Interviewer: The target is a Lachnospiraceae protein containing a sporulation initiation factor Spo0A C-terminal domain: MTKMTKEDALIREIFEPGRKGTQALASAVREAGKLLFEERVAMDDILVTKDIYPVVARQLGKDSRNIARQVERLANQCWDGMDEEQKKRYIGKELKDIRAPKDVIFYLAFYVRFRQGFYRVLEKEPGLLFGKRDS

The starting binder is a nanobody, numbered sequentially along its chain: EVQLVESGGGLVQPGGSLRLSCAASGSNFEVILMAWYRQAPGKGRELVAGISKLGNTNYADSVKGRFTISRDNAKNTLYLQMNSLRPEDTAVYYCAFYILNLVTDRLRLYWGQGTLVTVSS

Computed backbone of the complex, before any changes:
Amino acid sequence: MTKMTKEDALIREIFEPGRKGTQALASAVREAGKLLFEERVAMDDILVTKDIYPVVARQLGKDSRNIARQVERLANQCWDGMDEEQKKRYIGKELKDIRAPKDVIFYLAFYVRFRQGFYRVLEKEPGLLFGKRDS
Amino acid sequence: EVQLVESGGGLVQPGGSLRLSCAASGSNFEVILMAWYRQAPGKGRELVAGISKLGNTNYADSVKGRFTISRDNAKNTLYLQMNSLRPEDTAVYYCAFYILNLVTDRLRLYWGQGTLVTVSS
């Protein structure tokens, strides 16, 4: 049994205790964090279907398209389940309508790394999203 | 639609100065982050400097002390004051803005068309 990661702990904090089937989202958040903060890939250059979902699928021994659907469903559930205080805490800005599941993945990756909402981190560290640009 | 337009590039001698500008125009948007990139011939784009809405900045080591990034939030305009220019600063300079669409709540990166800076004797 692998040790619980920071991503698993955060996902459990957001979802009710004992919620099953959240590992795919936690793994996607972990991979996004590696790309953003270890490899310094610019956020706009990260393609979740190319750079994240296949890696998660390999890690979990599942099909990449099934992982994509599962992660996107979980990300939407994560957003829909947050109250206003949680959105301020994890995102750092009042947003009304999010229809891009990958944004949730990045919001959570920032919170895991910095323990501050995405938009609050960007204010302090404006260079984080720009990263290193490959041609 | 939001569009970015750079200006201020040109030819300058080593040791000289230039000031670049980049303005965003459009409706229903908020500019969250602004940055300058540059791309020298045959090389990839590199981040030169970035600035947050409240004025926090970051700079590439190669330009610290010589370049100053600033922004005018009322005009959605970004500036780069480039002093003590060197031949290795020769590049096409691009502004890049992370812009929040206030209708969709989506954050996207927008690029200007580029403005050429040439530092040569």

Where do they meet?

Designer: Mainly along the target's helix and loop from Phe118 to Phe130, with further contacts at Met43, Asp44 and the loop from Lys93 to Ala100. Every structure and binding verdict here is computed, with nothing measured. Each variant is compared with the baseline, the best design so far.

Interviewer: What about swapping the binder's leucine 54 to arginine and leucine 107 to tryptophan?

Designer: Leu54 in CDR2 touches target Glu123, and Leu107 in CDR3 rests on target Phe118 and Tyr119. The pair is predicted to impair binding severely, leaving no reliable pose. Both replacements are larger and may crowd the site, but neither can be singled out.

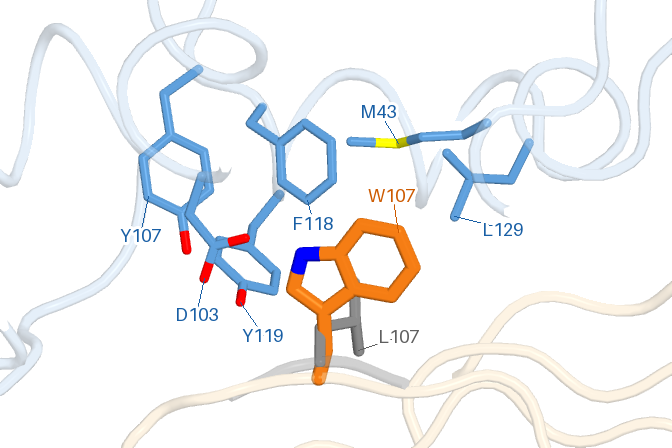
Leucine 107 to tryptophan near target Phe118 and Tyr119, with the old side chain gray, the new one orange and target residues blue. These views use one predicted model apiece and draw its polar contacts as dashes; a bond that most other predictions lack is treated as absent in the text.

Interviewer: And isoleucine 32 to leucine with leucine 33 to histidine, in CDR1?

Designer: Ile32 touches target Tyr119, while Leu33 lies against target Leu122, Pro126, Leu129 and Phe130. This variant is predicted to impair binding greatly, and its placement is uncertain. Polar histidine may suit that hydrophobic patch poorly, though both swaps could contribute.

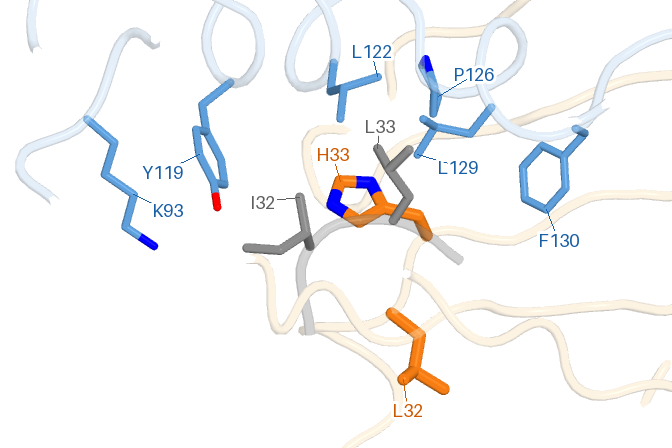
Isoleucine 32 to leucine and leucine 33 to histidine, near target Tyr119, Leu122 and Phe130.

Interviewer: How about alanine 35 to methionine and leucine 109 to valine?

Designer: Ala35 in CDR1 meets target Phe130, and Leu109 in CDR3 meets target Asp44. Together the swaps are predicted to impair binding. Both residues keep their partners, so the contacts don't explain the loss.

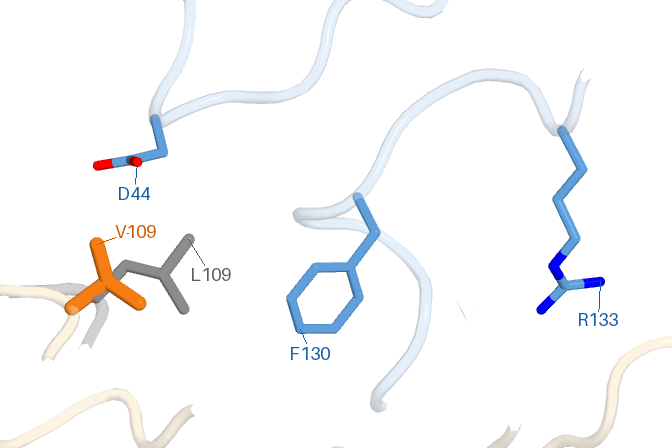
Leucine 109 to valine, with target Asp44, Phe130 and Arg133.

Interviewer: Suppose we change serine 52 to aspartate and leucine 107 to glutamate.

Designer: Ser52 in CDR2 hydrogen-bonds to target Glu123, both backbone and side chain, and touches Pro126. Leu107 sits on the target's aromatic pair. The prediction is sharply impaired binding, with no dependable pose. One new negative charge would face an acid and the other a nonpolar surface, so either could be costly.

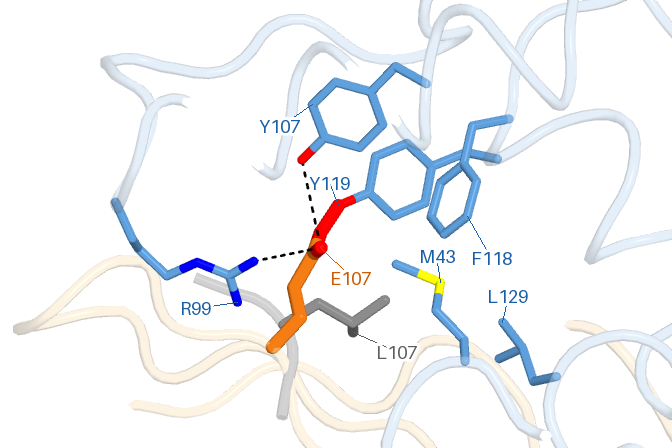
Leucine 107 to glutamate, near target Phe118 and Tyr119.

Interviewer: What does serine 52 to glutamate do alone?

Designer: It removes the small hydroxyl residue bonded to target Glu123, and is predicted to impair binding drastically. No convincing complex emerges. Glutamate is probably too long, and lacks serine's ability to donate a hydrogen bond.

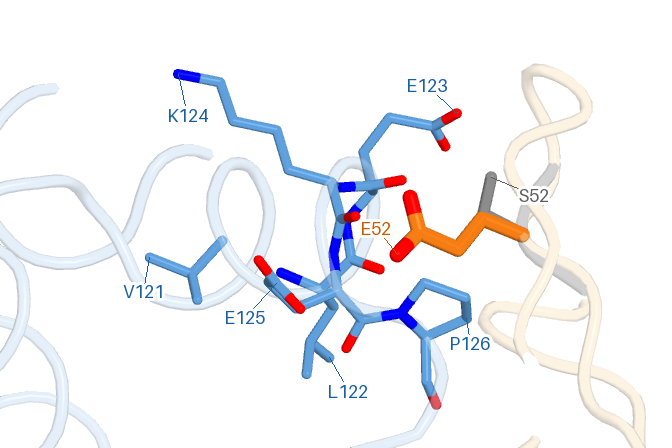
Serine 52 to glutamate, laid onto the earlier design's pose beside target Glu123 and Pro126.

Interviewer: And leucine 54 to alanine?

Designer: Leu54 leans on target Glu123 and hydrogen-bonds to it through its own backbone. The swap is predicted to leave binding about the same. Ala54 loses the packing but keeps the bond, and binder Tyr98 gains contact with target Asp44. The leucine side chain seems dispensable, though the baseline retains it.

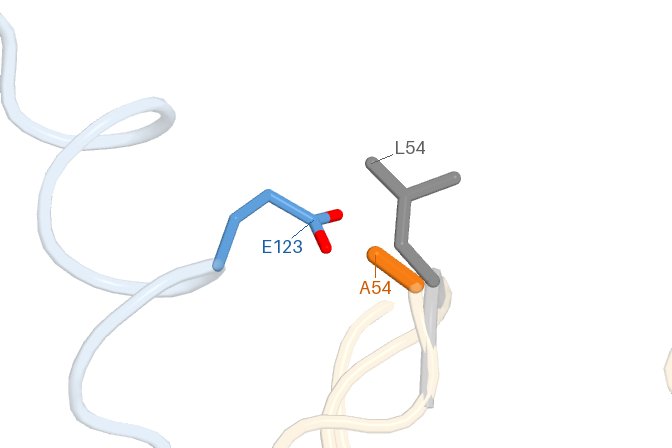
Leucine 54 to alanine, beside target Glu123.

Interviewer: What happens with threonine 57 to isoleucine and leucine 109 to tyrosine?

Designer: Thr57 in CDR2 only grazes target Pro126, and Leu109 touches target Asp44. The combination is predicted to impair binding. Ile57 has no consistent partner, while Tyr109 adds target Phe130 and binder Leu100 reaches target Leu95. Those extra contacts leave the decline unexplained.

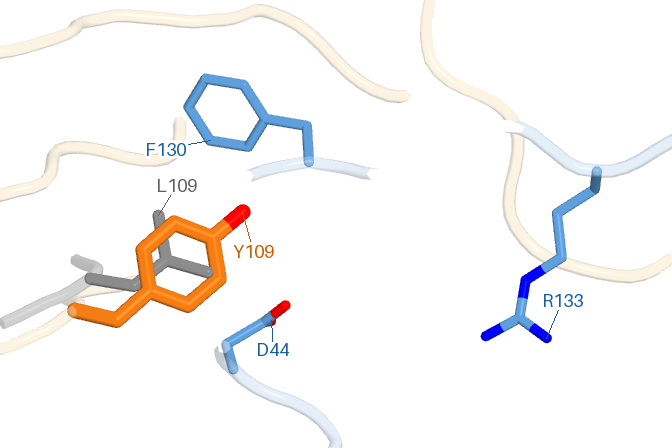
Leucine 109 to tyrosine, with target Asp44, Phe130 and Arg133.

Interviewer: Take leucine 33 to valine with lysine 53 to valine.

Designer: Leu33 covers the target's hydrophobic patch, and Lys53 in CDR2 bonds to target Glu123 through its backbone. These swaps are predicted to improve binding, and both enter the baseline. Val33 keeps target Leu122, Pro126 and Phe130, while Val53 just brushes Glu123. Binder Tyr98 gains a hydrogen bond to target Asp44's backbone, and binder Arg106 meets target Arg99. Shorter side chains may let the loops settle better, but the credit can't be divided.

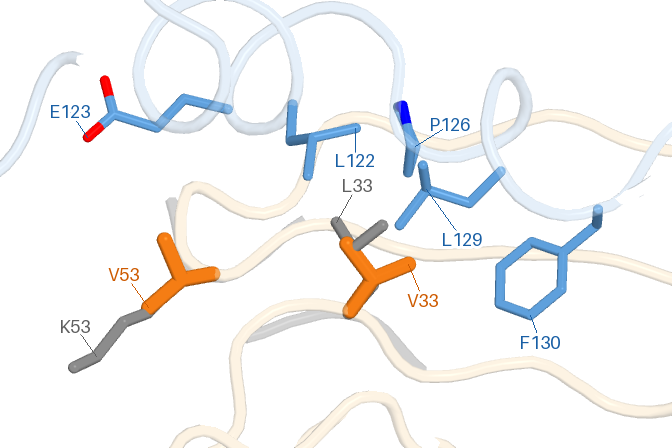
Leucine 33 to valine and lysine 53 to valine, with target Leu122, Glu123, Pro126 and Phe130.

Interviewer: In CDR3, what about tyrosine 98 to isoleucine and aspartate 105 to leucine?

Designer: Tyr98 contacts target Met43, Leu129 and Phe130, besides bonding to Asp44. Asp105 hydrogen-bonds to the backbone of target Lys96 and Asp97. Binding is predicted to be heavily impaired, and no trustworthy pose remains. Losing the aromatic ring and both polar groups may unseat the loop.

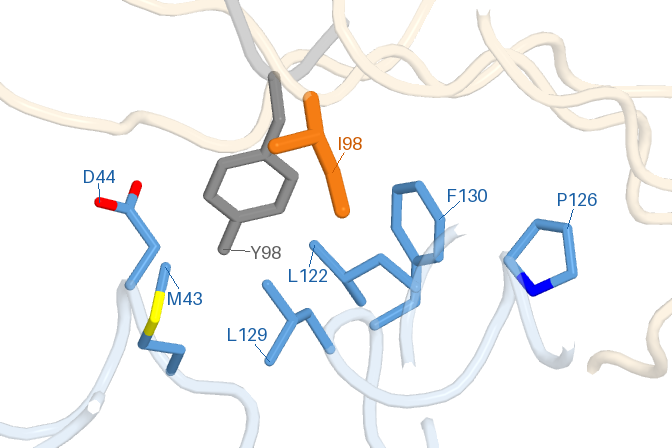
Tyrosine 98 to isoleucine, among target Met43, Asp44, Leu129 and Phe130.

Interviewer: How does serine 52 to valine fare?

Designer: In this baseline, Ser52 bonds to target Glu123's backbone and touches Pro126. Valine is predicted to impair binding greatly. It keeps only the Pro126 contact, and the binder loses contacts with target Leu122, Lys124 and Gly127 elsewhere. Since a neutral replacement costs so much too, the position probably needs serine's hydroxyl, its small size, or both.

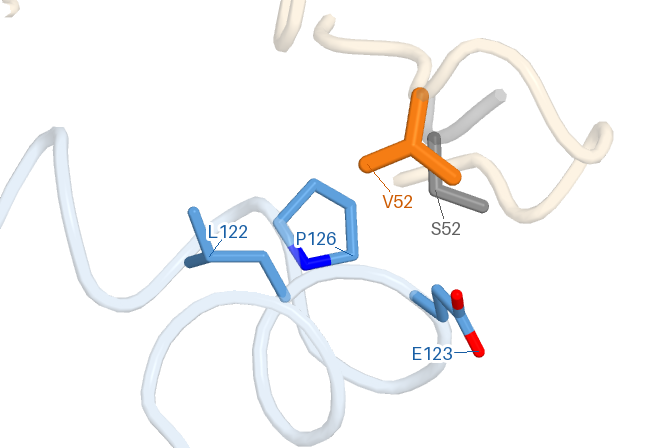
Serine 52 to valine, with target Leu122, Glu123 and Pro126.

Interviewer: And valine 33 to proline with asparagine 58 to aspartate?

Designer: Val33 touches target Leu122, Pro126 and Phe130, and Asn58 in CDR2 bonds to target Gly127's backbone. Little change in binding is predicted, so the baseline stands. Pro33 keeps only Phe130, while Asp58 meets Pro126 and forms a salt bridge with target Arg133. Gains and losses may cancel.

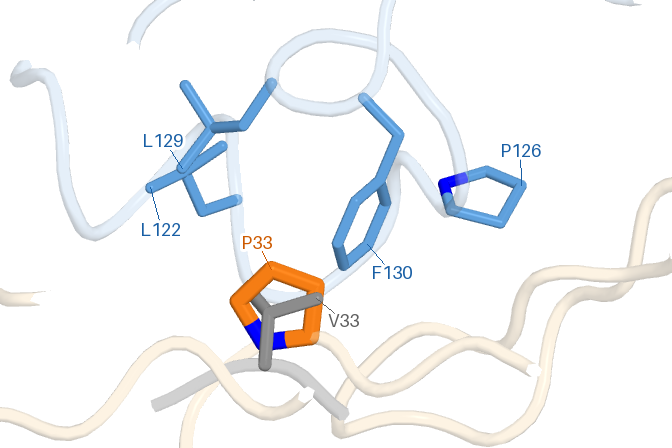
Valine 33 to proline, near target Leu122, Pro126 and Phe130.

Interviewer: What about isoleucine 32 to leucine by itself?

Designer: Ile32 rests against target Tyr119, and its isomer is predicted to impair binding. Leu32 touches the same residue, so the contacts offer no explanation. Branching next to the backbone, which leucine lacks, may matter here.

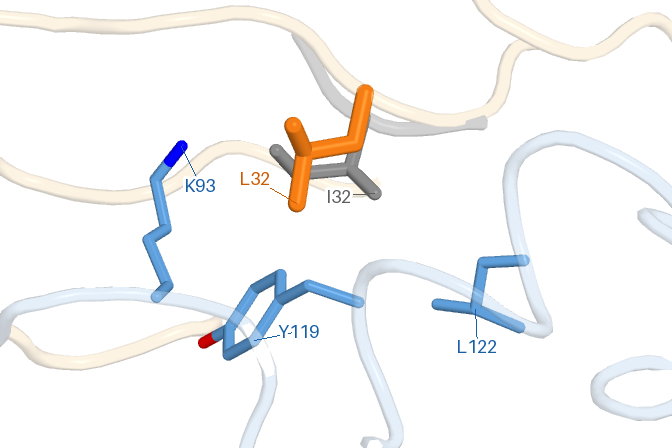
Isoleucine 32 to leucine, with target Lys93, Tyr119 and Leu122.

Interviewer: And aspartate 105 to valine?

Designer: Asp105 touches target Leu95 and bonds to the backbone of Lys96 and Asp97. Predicted binding is essentially unchanged, and the swap isn't kept. Val105 lies against target Leu95, Lys96 and Ile98, apparently trading hydrogen bonds for packing. That points toward Tyr98 in the earlier double swap, although leucine at 105 might behave differently.

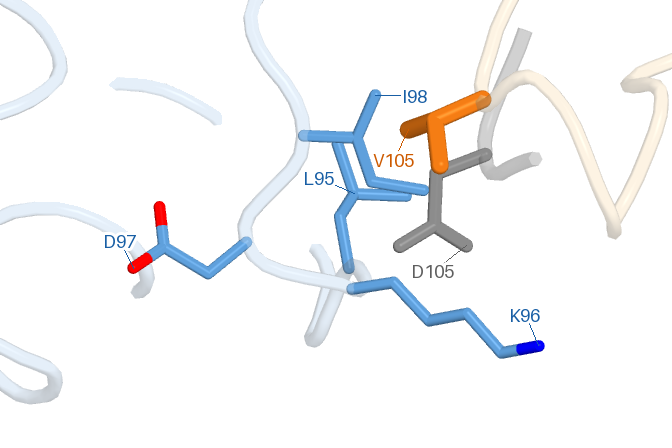
Aspartate 105 to valine, along target Leu95, Lys96, Asp97 and Ile98.

Interviewer: What does isoleucine 32 to threonine give?

Designer: Ile32's partner is still target Tyr119. This swap is predicted to improve binding and joins the baseline. Thr32 touches both Tyr119 and Leu122. Binder Val33 shifts from target Pro126 to Leu129, and binder Ser52 packs against target Lys124 and Glu125 instead of Glu123. Threonine keeps the branch next to the backbone with less bulk, which may allow closer seating.

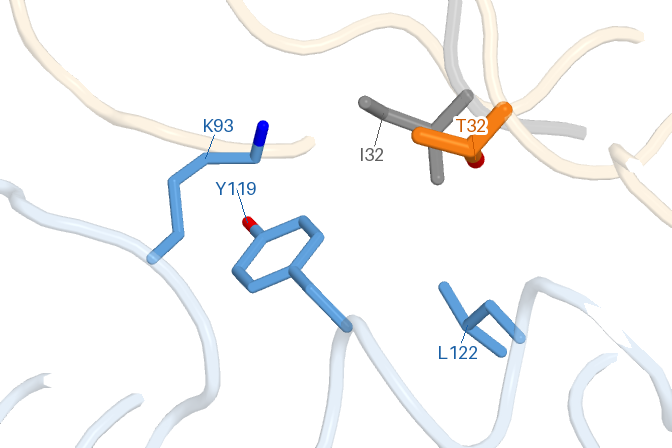
Isoleucine 32 to threonine, with target Lys93, Tyr119 and Leu122.

Interviewer: Suppose we swap threonine 32 to isoleucine, along with asparagine 58 to histidine.

Designer: Thr32 spans target Tyr119 and Leu122, and Asn58 now rests on target Pro126. The variant is predicted to impair binding. Ile32 loses Leu122, His58 hardly reaches Pro126, and binder Val33 and Ser52 return to their earlier contacts. That fits a preference for threonine, though histidine may contribute.

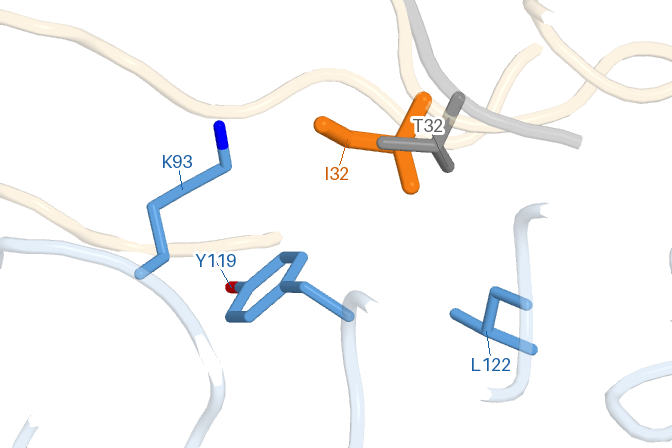
Threonine 32 to isoleucine, with target Lys93, Tyr119 and Leu122.

Interviewer: And leucine 54 to arginine on its own?

Designer: Leu54 now lies against target Glu123 and Lys124, with a backbone-to-backbone hydrogen bond to Glu123. Arginine is predicted to impair binding. It gains a salt bridge with Glu123, but the backbone bond goes, as does binder Thr32's contact with target Leu122. Alanine kept a backbone bond and was tolerated, so that bond may matter more than charge pairing.

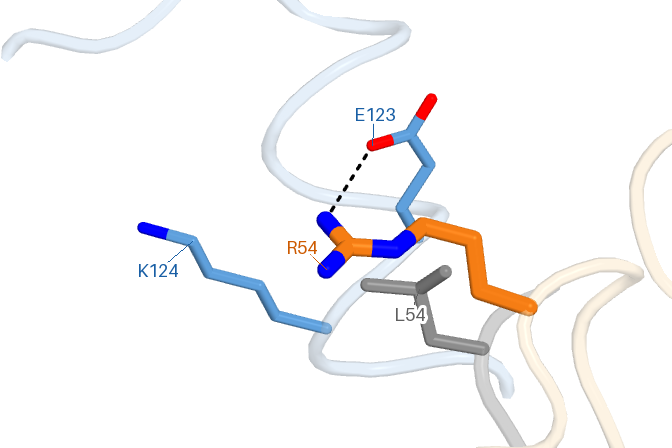
Leucine 54 to arginine, beside target Glu123 and Lys124.

Interviewer: Which design comes out best overall?

Designer: The one carrying isoleucine 32 to threonine, leucine 33 to valine and lysine 53 to valine. It is predicted to improve binding greatly over the start, with a confidently modelled interface: EVQLVESGGGLVQPGGSLRLSCAASGSNFEVTVMAWYRQAPGKGRELVAGISVLGNTNYADSVKGRFTISRDNAKNTLYLQMNSLRPEDTAVYYCAFYILNLVTDRLRLYWGQGTLVTVSS

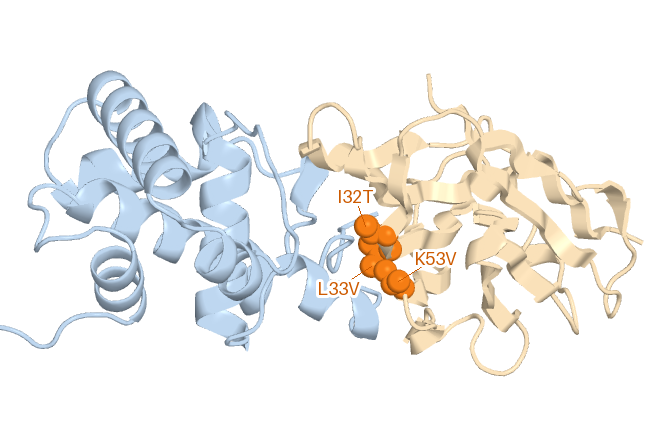
The whole final complex, with the target pale blue, the binder pale orange and side chains that differ from the start as orange spheres.

Interviewer: So what does this target want from a binder?

Designer: The predictions favor nonpolar cover for its Leu122, Leu129 and Phe130, supplied by binder Val33 and Tyr98, with Ala35, Tyr37 and Leu47 also around Phe130. Binder position 32 does best with small, branched threonine against target Tyr119 and Leu122.

Along the target's Leu122 to Lys124, they favor hydrogen bonds to the backbone, made by binder Ser52, Val53, Leu54 and Asn56. Serine at 52 looks especially important, while 54 tolerates alanine and 105 accepts aspartate or valine. Binder Glu30 retains its salt bridge with target Lys93.

They disfavor glutamate or valine at binder position 52, leucine at 32 and arginine at 54. Keeping Tyr98, Leu107 and Leu109 and avoiding histidine at 33 also looks prudent, though that evidence comes only from paired swaps.